The target is a GH84 domain-containing protein from candidate division WOR-3 bacterium 4484_100, and the sequence used here may be just one domain of it. The site is a largely hydrophobic surface of strands, helices and loops, dotted with charged residues.

Target sequence: MKSKLFGVVEGFYGKPYTFSERYDLITFLKQIGGNTYIYGPKSDPYHRRRWTIPYPKNILEKLSRLNEYAQTSGIKFIYALSPIKSANLVRVIKKIESIIEIGIKLVLILTE

Starting design, a 68-residue minibinder: MDLLEFARAALRRAARYGVPPSGLILVELDPGVSLEENKRFTRDVRRAVRSMSDDEAIAYTREADRRR

Predicted complex (target, then binder):
Amino acid sequence: MKSKLFGVVEGFYGKPYTFSERYDLITFLKQIGGNTYIYGPKSDPYHRRRWTIPYPKNILEKLSRLNEYAQTSGIKFIYALSPIKSANLVRVIKKIESIIEIGIKLVLILTE
Amino acid sequence: MDLLEFARAALRRAARYGVPPSGLILVELDPGVSLEENKRFTRDVRRAVRSMSDDEAIAYTREADRRR
């Protein structure tokens, strides 16, 4: 059976998963032969409502560790950026740079 | 709903994210159900798309775009 890419999106408005649940999800994806996880919970204020505010250092560290776990598990980690309003390009680039700086290789920009 | 309809819904989500359907099938997780229920649904979708050809995935994505 040939499957190119299969994955899941944490892109909902409800309560975001805990990091423990995200590790579980990455492990599950590996077990079923999936290979892609998109991080973009809309209730994360640093993702959507207040996306221009930098993540606190402790959250960046947790994201970095989760990204490393995904990479070692063969799971592509994609960070989704959802600017609520017409985004200032400079601010979008700055946000993307902070995400790439922790080792995340793929950033997706969602528009409404 | 059968597994192919679940896979079709996932393909509509992939088109919404601008990802080519021939290369990626995305399941959007539902916060209204448990993580274990989301896992079961995701496993069901993977099983349904196991036999899906690239042409089938493309057809589902084109139909989803038409219905938007």

At the start, a binder strand pairs with the target strand spanning Phe6 to Val9, and the binder's second helix lies against target Tyr17, Asp24 and Phe28. Nothing here is measured: all structures and all effects on binding are computed. Each variant is built on the running best and compared with it.

## Variant 1: position 39

Q: Binder Lys39 forms a salt bridge with target Asp24 and rests against Phe28. Is the variant with glutamate in place of Lys39 predicted to be the better binder?

A: No, it is predicted to be far worse, and no reliable complex emerges. Reversing the charge probably turns attraction to target Asp24 into repulsion, especially with binder Glu36 already nearby.

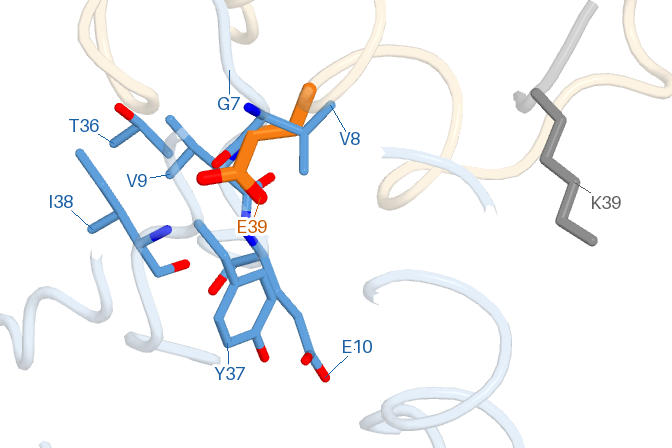
Glutamate in place of Lys39, overlaid on the earlier pose with target Gly7 to Glu10 and Thr36 to Ile38; close-ups show old side chains in gray, new ones in orange and target residues in blue. Throughout, dashed lines are the polar contacts of just the one model drawn; the text goes by what most predictions agree on, which may be fewer bonds.

## Variant 2: positions 4 and 23

Q: Binder Leu4 has no lasting target contact, while Gly23 makes a backbone hydrogen bond to target Leu5. Any predicted binding penalty from alanine in place of Leu4 and serine in place of Gly23?

A: None; the prediction is a bonus, and this becomes the running best. Ser23 keeps the bond and Ala4 stays off the target. Binder Glu28 gains target Val9, while binder Leu24 loses target Thr36 and binder Val27 loses target Phe6. These exchanges do not explain the gain.

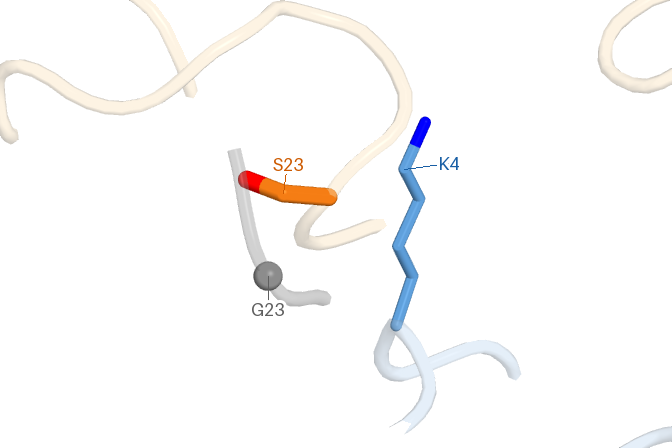
Serine in place of Gly23, with target Lys4.

## Variant 3: positions 29, 38 and 46

Q: Binder Leu29 nestles among target Val8, Val9, Glu10, Phe12, Tyr17 and Leu25. Binder Asn38 hydrogen-bonds to target Tyr17, and Arg46 to the backbone of target Ile32 and Gly33. Could methionine in place of Leu29, leucine in place of Asn38 and alanine in place of Arg46 tighten the modelled hold?

A: No, the predicted hold is far looser, with no dependable placement. Leucine and alanine cannot make those side-chain hydrogen bonds, and methionine may fit the pocket differently. The blame cannot be divided.

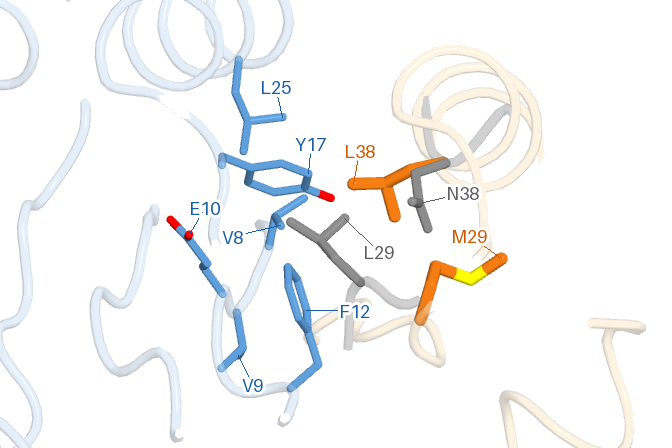
Methionine in place of Leu29 and leucine in place of Asn38, with target Val9, Phe12, Tyr17 and Leu25.

## Variant 4: position 43

Q: Binder Arg43 leans on target Phe28. With histidine in place of Arg43, would the variant be expected to bind less well than the running best?

A: No, it is predicted to bind about as well, and the running best stands. His43 keeps target Phe28 and adds Ile32, suggesting that arginine's charge is dispensable here.

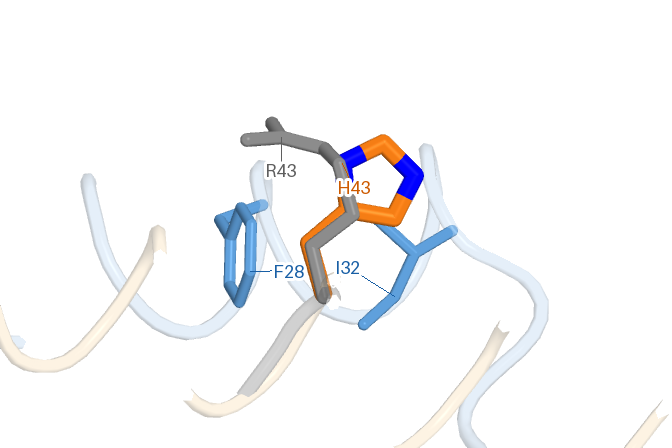
Histidine in place of Arg43, with target Phe28 and Ile32.

## Variant 5: position 35

Q: Binder Leu35 lies against target Tyr17, Glu21 and Leu25. Determine whether predicted binding rises with lysine in place of Leu35.

A: No, predicted binding falls steeply, and the binder's position becomes uncertain. Despite the acidic residues nearby, this spot seems to need a hydrophobic side chain covering target Tyr17 and Leu25.

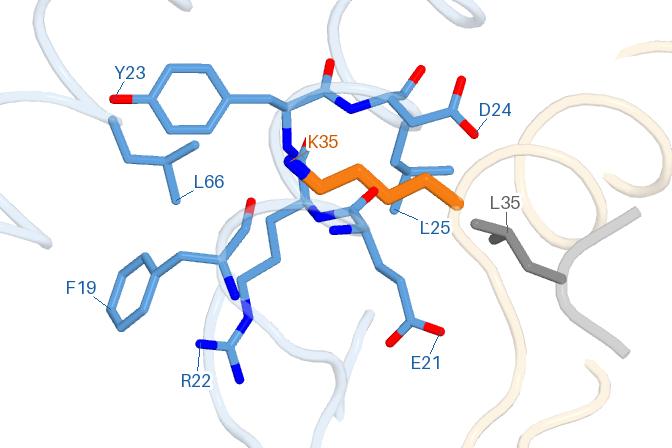
Lysine in place of Leu35, overlaid on the earlier pose with target Glu21, Asp24 and Leu25.

## Variant 6: positions 43, 46 and 50

Q: Binder Arg43 meets target Phe28, Arg46 touches target Phe6 and bonds to the Ile32 and Gly33 backbone, and Arg50 grazes target Ile32. Is a variant with tyrosine in place of Arg43, isoleucine in place of Arg46 and phenylalanine in place of Arg50 predicted to bind better?

A: No, it is predicted to be worse. Tyr43 adds target Ile32, but Ile46 only brushes the target and Phe50 makes no lasting contact. Binder Leu26 and Glu28 lose target Val9, and Thr42 loses target Phe6. The missing hydrogen bonds at position 46 may contribute.

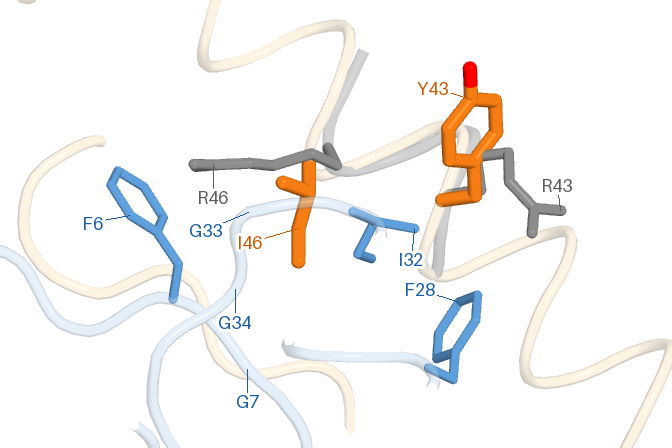
Isoleucine in place of Arg46 and tyrosine in place of Arg43, with target Phe6, Phe28 and Ile32.

## Variant 7: position 25

Q: Binder Ile25 makes backbone hydrogen bonds to target Leu5 and Gly7, and its side chain meets Phe6. Any predicted penalty from lysine in place of Ile25?

A: Yes, a large predicted penalty, with no credible docking. Branched isoleucine favors strands and suits an aromatic neighbor, so a flexible, charged replacement probably unsettles the pairing.

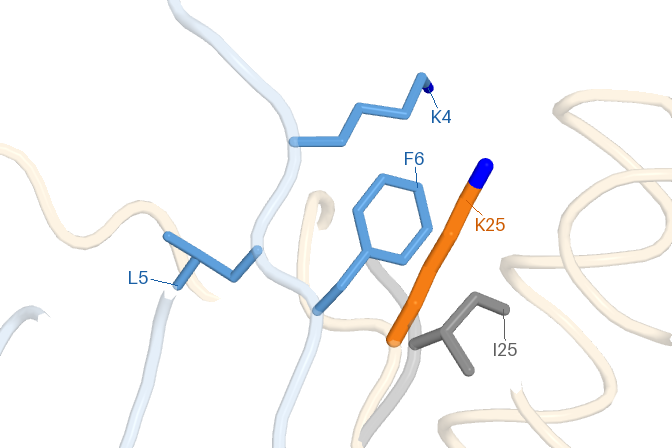
Lysine in place of Ile25, with target Lys4, Leu5 and Phe6.

## Variant 8: positions 26, 39 and 43

Q: Binder Leu26 contacts target Gly7, Val9 and Ile38, Lys39 pairs with target Asp24, and Arg43 meets target Phe28. Could isoleucine in place of Leu26, arginine in place of Lys39 and isoleucine in place of Arg43 give a tighter predicted hold?

A: No, the modelled hold is much looser and the arrangement unreliable. Position 26 stays hydrophobic and 39 stays positive, so shape may matter, but no single mutation is isolated.

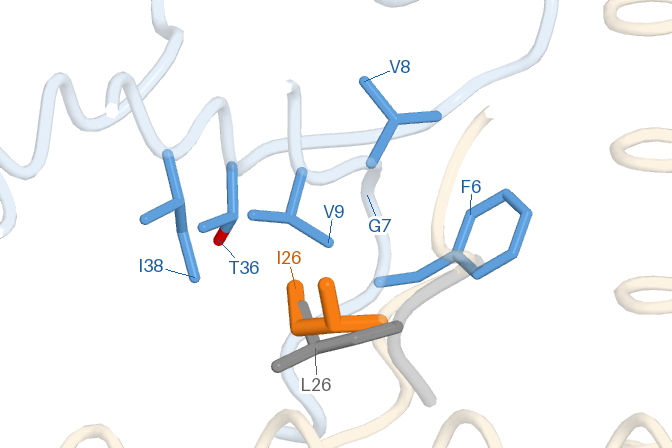
Isoleucine in place of Leu26, with target Gly7, Val9 and Ile38.

## Variant 9: position 27

Q: Binder Val27 makes backbone hydrogen bonds to target Gly7 and Val9. Would histidine in place of Val27 be expected to bind less well?

A: Yes, far less well in the prediction, which finds no convincing complex. A bulkier, polar ring probably crowds the middle of the paired strands.

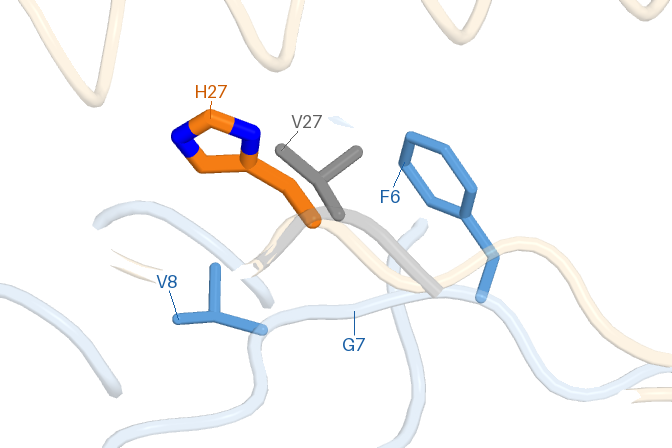
Histidine in place of Val27, with target Phe6, Gly7 and Val8.

## Variant 10: positions 25, 28 and 39

Q: Binder Ile25 pairs with the target strand beside Phe6, Glu28 touches target Val9, and Lys39 bridges to target Asp24. Determine whether computed binding rises with serine in place of Ile25, arginine in place of Glu28 and alanine in place of Lys39.

A: No, computed binding falls sharply, leaving no trustworthy placement. Positions 25 and 39 have each proved sensitive alone, so losing either the hydrophobic side chain or the salt bridge could be enough.

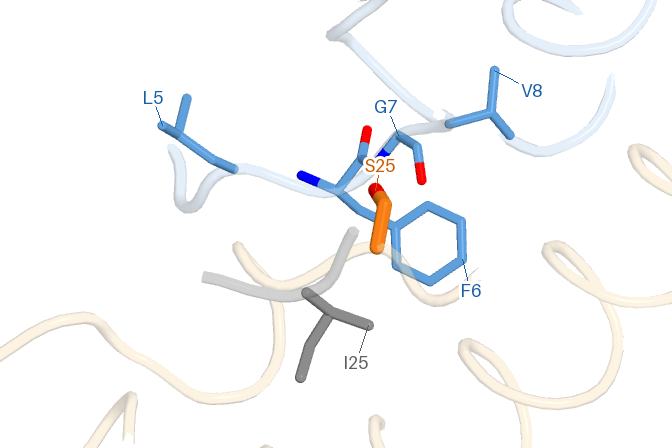
Serine in place of Ile25, overlaid on the earlier pose with target Leu5 to Val8.

## Variant 11: position 9

Q: Binder Ala9, in the first helix, has no regular target contact. Is lysine in place of Ala9 predicted to make the better binder?

A: Yes, it is predicted to be better and becomes the running best. Lys9 also stays off the target, but the binder shifts and its Asp54 forms a salt bridge with target Lys4. The benefit is presumably indirect.

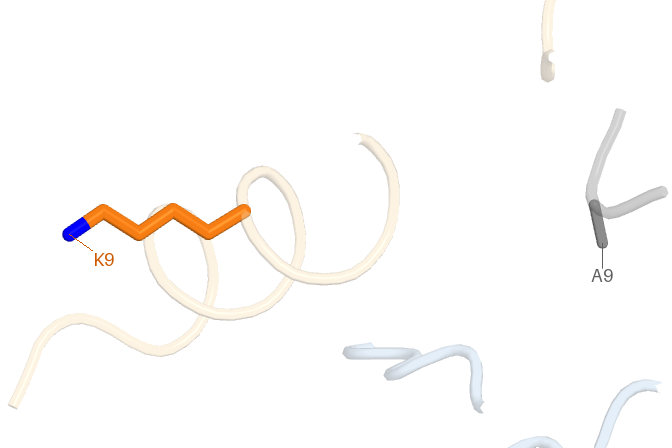
Lysine in place of Ala9, with the old binder overlaid on the new pose and no target residue close enough to draw.

## Variant 12: positions 11, 42 and 46

Q: Binder Leu11 has no lasting target contact, Thr42 meets target Phe6 and Phe28, and Arg46 touches target Phe6 and Ile32 while bonding to the Ile32 and Gly33 backbone. Any predicted penalty from glutamate in place of Leu11, isoleucine in place of Thr42 and phenylalanine in place of Arg46?

A: Yes, a penalty is predicted. The binder moves, Ile42 trades target Phe6 for Val8, and Phe46 spreads over target Phe6, Gly7, Ile32 and Gly34 without hydrogen bonding. Binder Val45 loses target Phe6, while Ala57 gains target Lys4. The added packing may not repay the lost bonds, though Glu11, still off the target, could also disturb its helix.

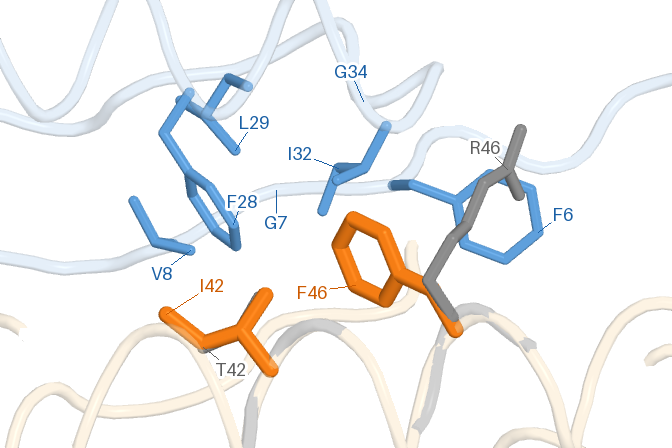
Phenylalanine in place of Arg46 and isoleucine in place of Thr42, with target Phe6, Val8, Phe28 and Ile32.

## Variant 13: positions 39 and 52

Q: Binder Lys39 pairs with target Asp24, and the Met52 backbone hydrogen-bonds to target Lys4. Could glutamate in place of Lys39 and leucine in place of Met52 tighten the predicted hold?

A: No, the predicted hold is far looser, with no settled binding mode. The charge reversal did this alone in variant 1, so little can be learned about Leu52.

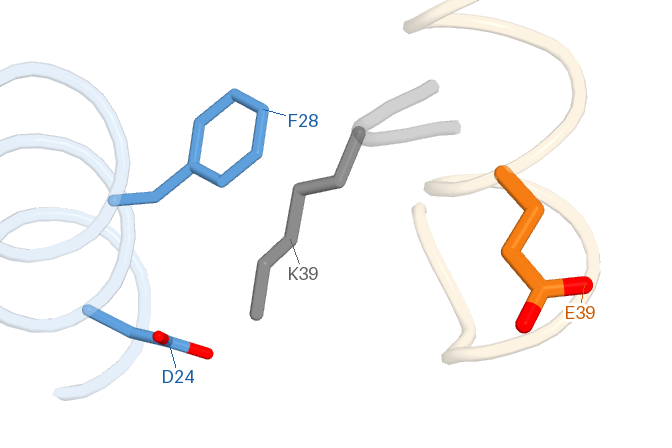
Glutamate in place of Lys39, overlaid on the earlier pose with target Asp24 and Phe28.

## Variant 14: positions 28, 42 and 53

Q: Binder Glu28 now only grazes target Val9, Thr42 meets target Phe6 and Phe28, and Ser53 brushes target Lys4. Would glycine in place of Glu28, isoleucine in place of Thr42 and proline in place of Ser53 be expected to bind less well?

A: Yes, it is predicted to bind less well. Ile42 adds target Val8 and Gly28 still skims Val9, but Pro53 leaves the target and binder Arg46 loses its packing against target Ile32. Glycine may loosen the strand, or isoleucine may be too bulky.

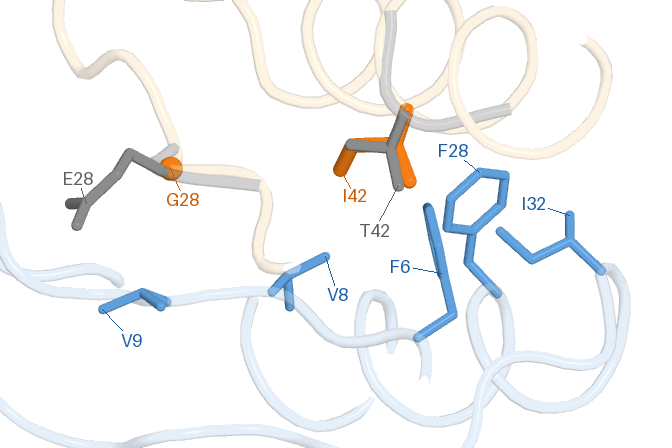
Isoleucine in place of Thr42 and glycine in place of Glu28, with target Phe6, Val8, Val9 and Phe28.

## Variant 15: position 31

Q: Binder Pro31, in the loop after the strand, sits against target Phe12. Determine whether predicted binding rises with isoleucine in place of Pro31.

A: No, predicted binding falls. The binder shifts, and Ile31 merely skims target Phe12 and Tyr13. Binder Leu29 loses target Val8 and Val9, including its backbone hydrogen bond. Proline's rigidity probably holds this loop in position.

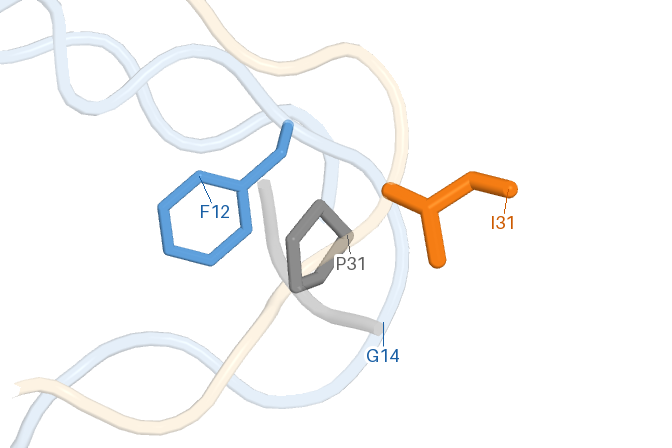
Isoleucine in place of Pro31, with target Phe12 and Gly14.

## Variant 16: position 42

Q: Binder Thr42 touches target Phe6 and Phe28. Is valine in place of Thr42 predicted to give the better binder?

A: No, it is predicted to be comparable, so the running best stays. Val42 keeps both rings and adds target Val8. As the binder shifts, its Leu26 trades target Val9 for Thr36, and its Asp54 loses the bridge to target Lys4. Valine matches threonine's shape, so the hydroxyl seems unnecessary.

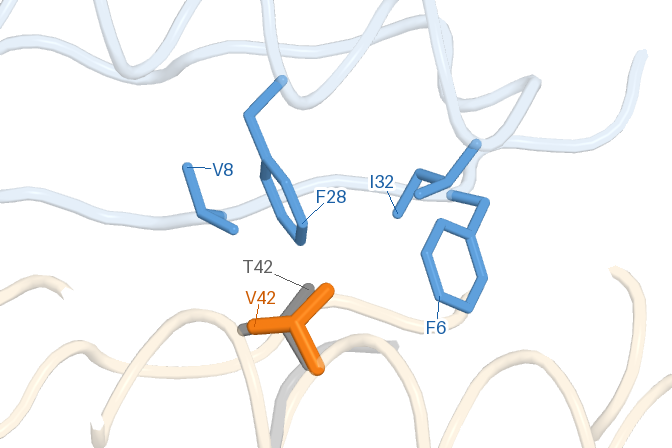
Valine in place of Thr42, with target Phe6, Val8, Phe28 and Ile32.

## Variant 17: positions 6 and 38

Q: Binder Phe6 grazes target Ile93, and binder Asn38 hydrogen-bonds to target Tyr17. Any predicted penalty from tyrosine in place of Phe6 and glutamine in place of Asn38?

A: Yes, the predicted penalty is large. Tyr6 has no lasting contact, and Gln38 only brushes target Tyr17. The longer amide probably misplaces the hydrogen bond, although tyrosine may share the blame.

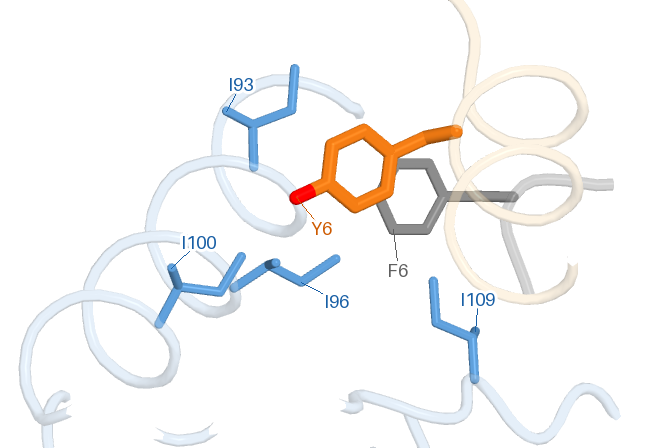
Tyrosine in place of Phe6, with the old binder overlaid on the new pose beside target Ile93, Ile96, Ile100 and Ile109.

## Variant 18: positions 6, 18 and 46

Q: Binder Phe6 grazes target Ile93, Gly18 has no regular contact, and Arg46 touches target Phe6 and Ile32 while bonding to the Ile32 and Gly33 backbone. Could glutamine in place of Phe6, phenylalanine in place of Gly18 and glutamine in place of Arg46 tighten the modelled hold?

A: Yes, the predicted hold is tighter, making this the running best. Phe18 lies against target Ile78 and Leu106 and makes a backbone hydrogen bond with Val107. Gln6 meets target Leu89, and binder Leu3 gains target Asn88, Leu89 and Val92. Gln46 keeps target Phe6 and the bond to Ile32. Covering a second hydrophobic patch is the likely benefit, though no one mutation can be credited.

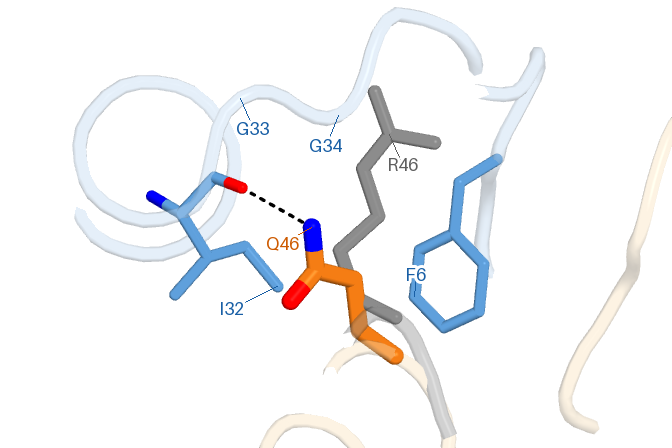
Glutamine in place of Arg46, with target Phe6, Ile32, Gly33 and Gly34.

## Variant 19: position 2

Q: Binder Asp2 has no lasting target contact. Would glutamate in place of Asp2 be expected to bind less well than the running best?

A: No, it is predicted to bind about as well, and is not carried forward. Glu2 keeps the charge and also stays clear of the target, which probably explains the tie.

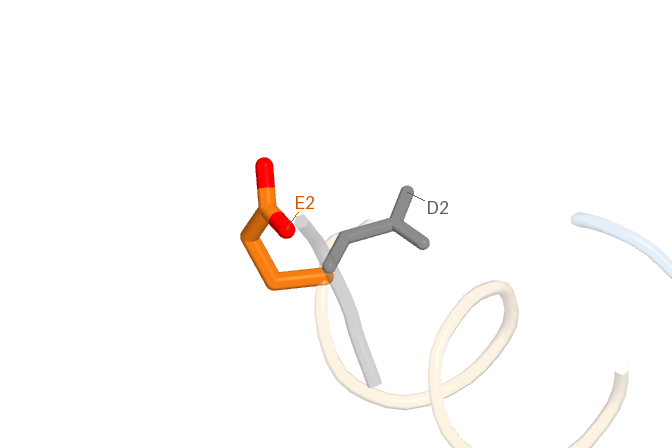
Glutamate in place of Asp2, with no target residue close enough to draw.

## What the predictions favor

The overall best is variant 18, predicted to bind far better than the start, with a confidently modelled interface. It carries Ala4, Gln6, Lys9, Phe18, Ser23 and Gln46.

Final design: MDLAEQARKALRRAARYFVPPSSLILVELDPGVSLEENKRFTRDVQRAVRSMSDDEAIAYTREADRRR

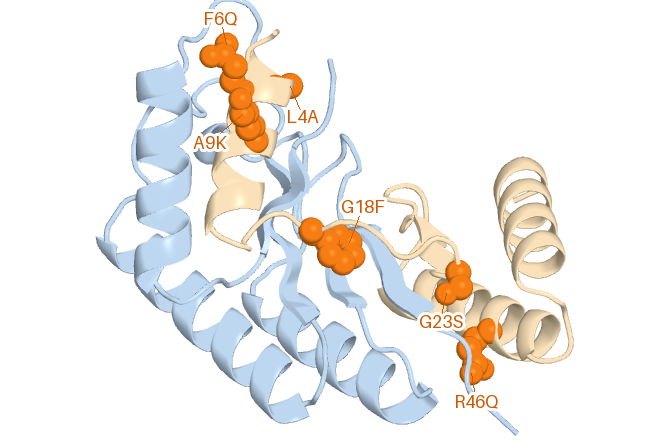
The final complex, with the target pale blue, the binder pale orange and side chains that differ from the start as orange spheres.

The predictions favor a hydrophobic binder strand, Ile25, Leu26 and Val27, paired with target Leu5 to Val9. After it, binder Leu29 fills the pocket by target Phe12 and Tyr17, apparently steadied by Pro31.

Along the second helix, they favor hydrophobic Leu35, Asn38 bonding to target Tyr17, and Lys39 facing target Asp24. Position 42 accepts threonine or valine, 43 accepts arginine or histidine, and 46 appears to need a hydrogen-bond donor for the backbone of target Ile32.

The best model also covers a second patch, with binder Phe18 against target Ile78 and Leu106, binder Leu3 against target Leu89 and Val92, and binder Leu11 against target Ile96, Val107 and Ile109.

The predictions disfavor an acid at binder position 39, lysine at 25 or 35, histidine at 27 and isoleucine at 31. Less certainly, since these changes came in groups, they disfavor giving up the hydrogen bonds at 38 and 46 for extra hydrophobic bulk.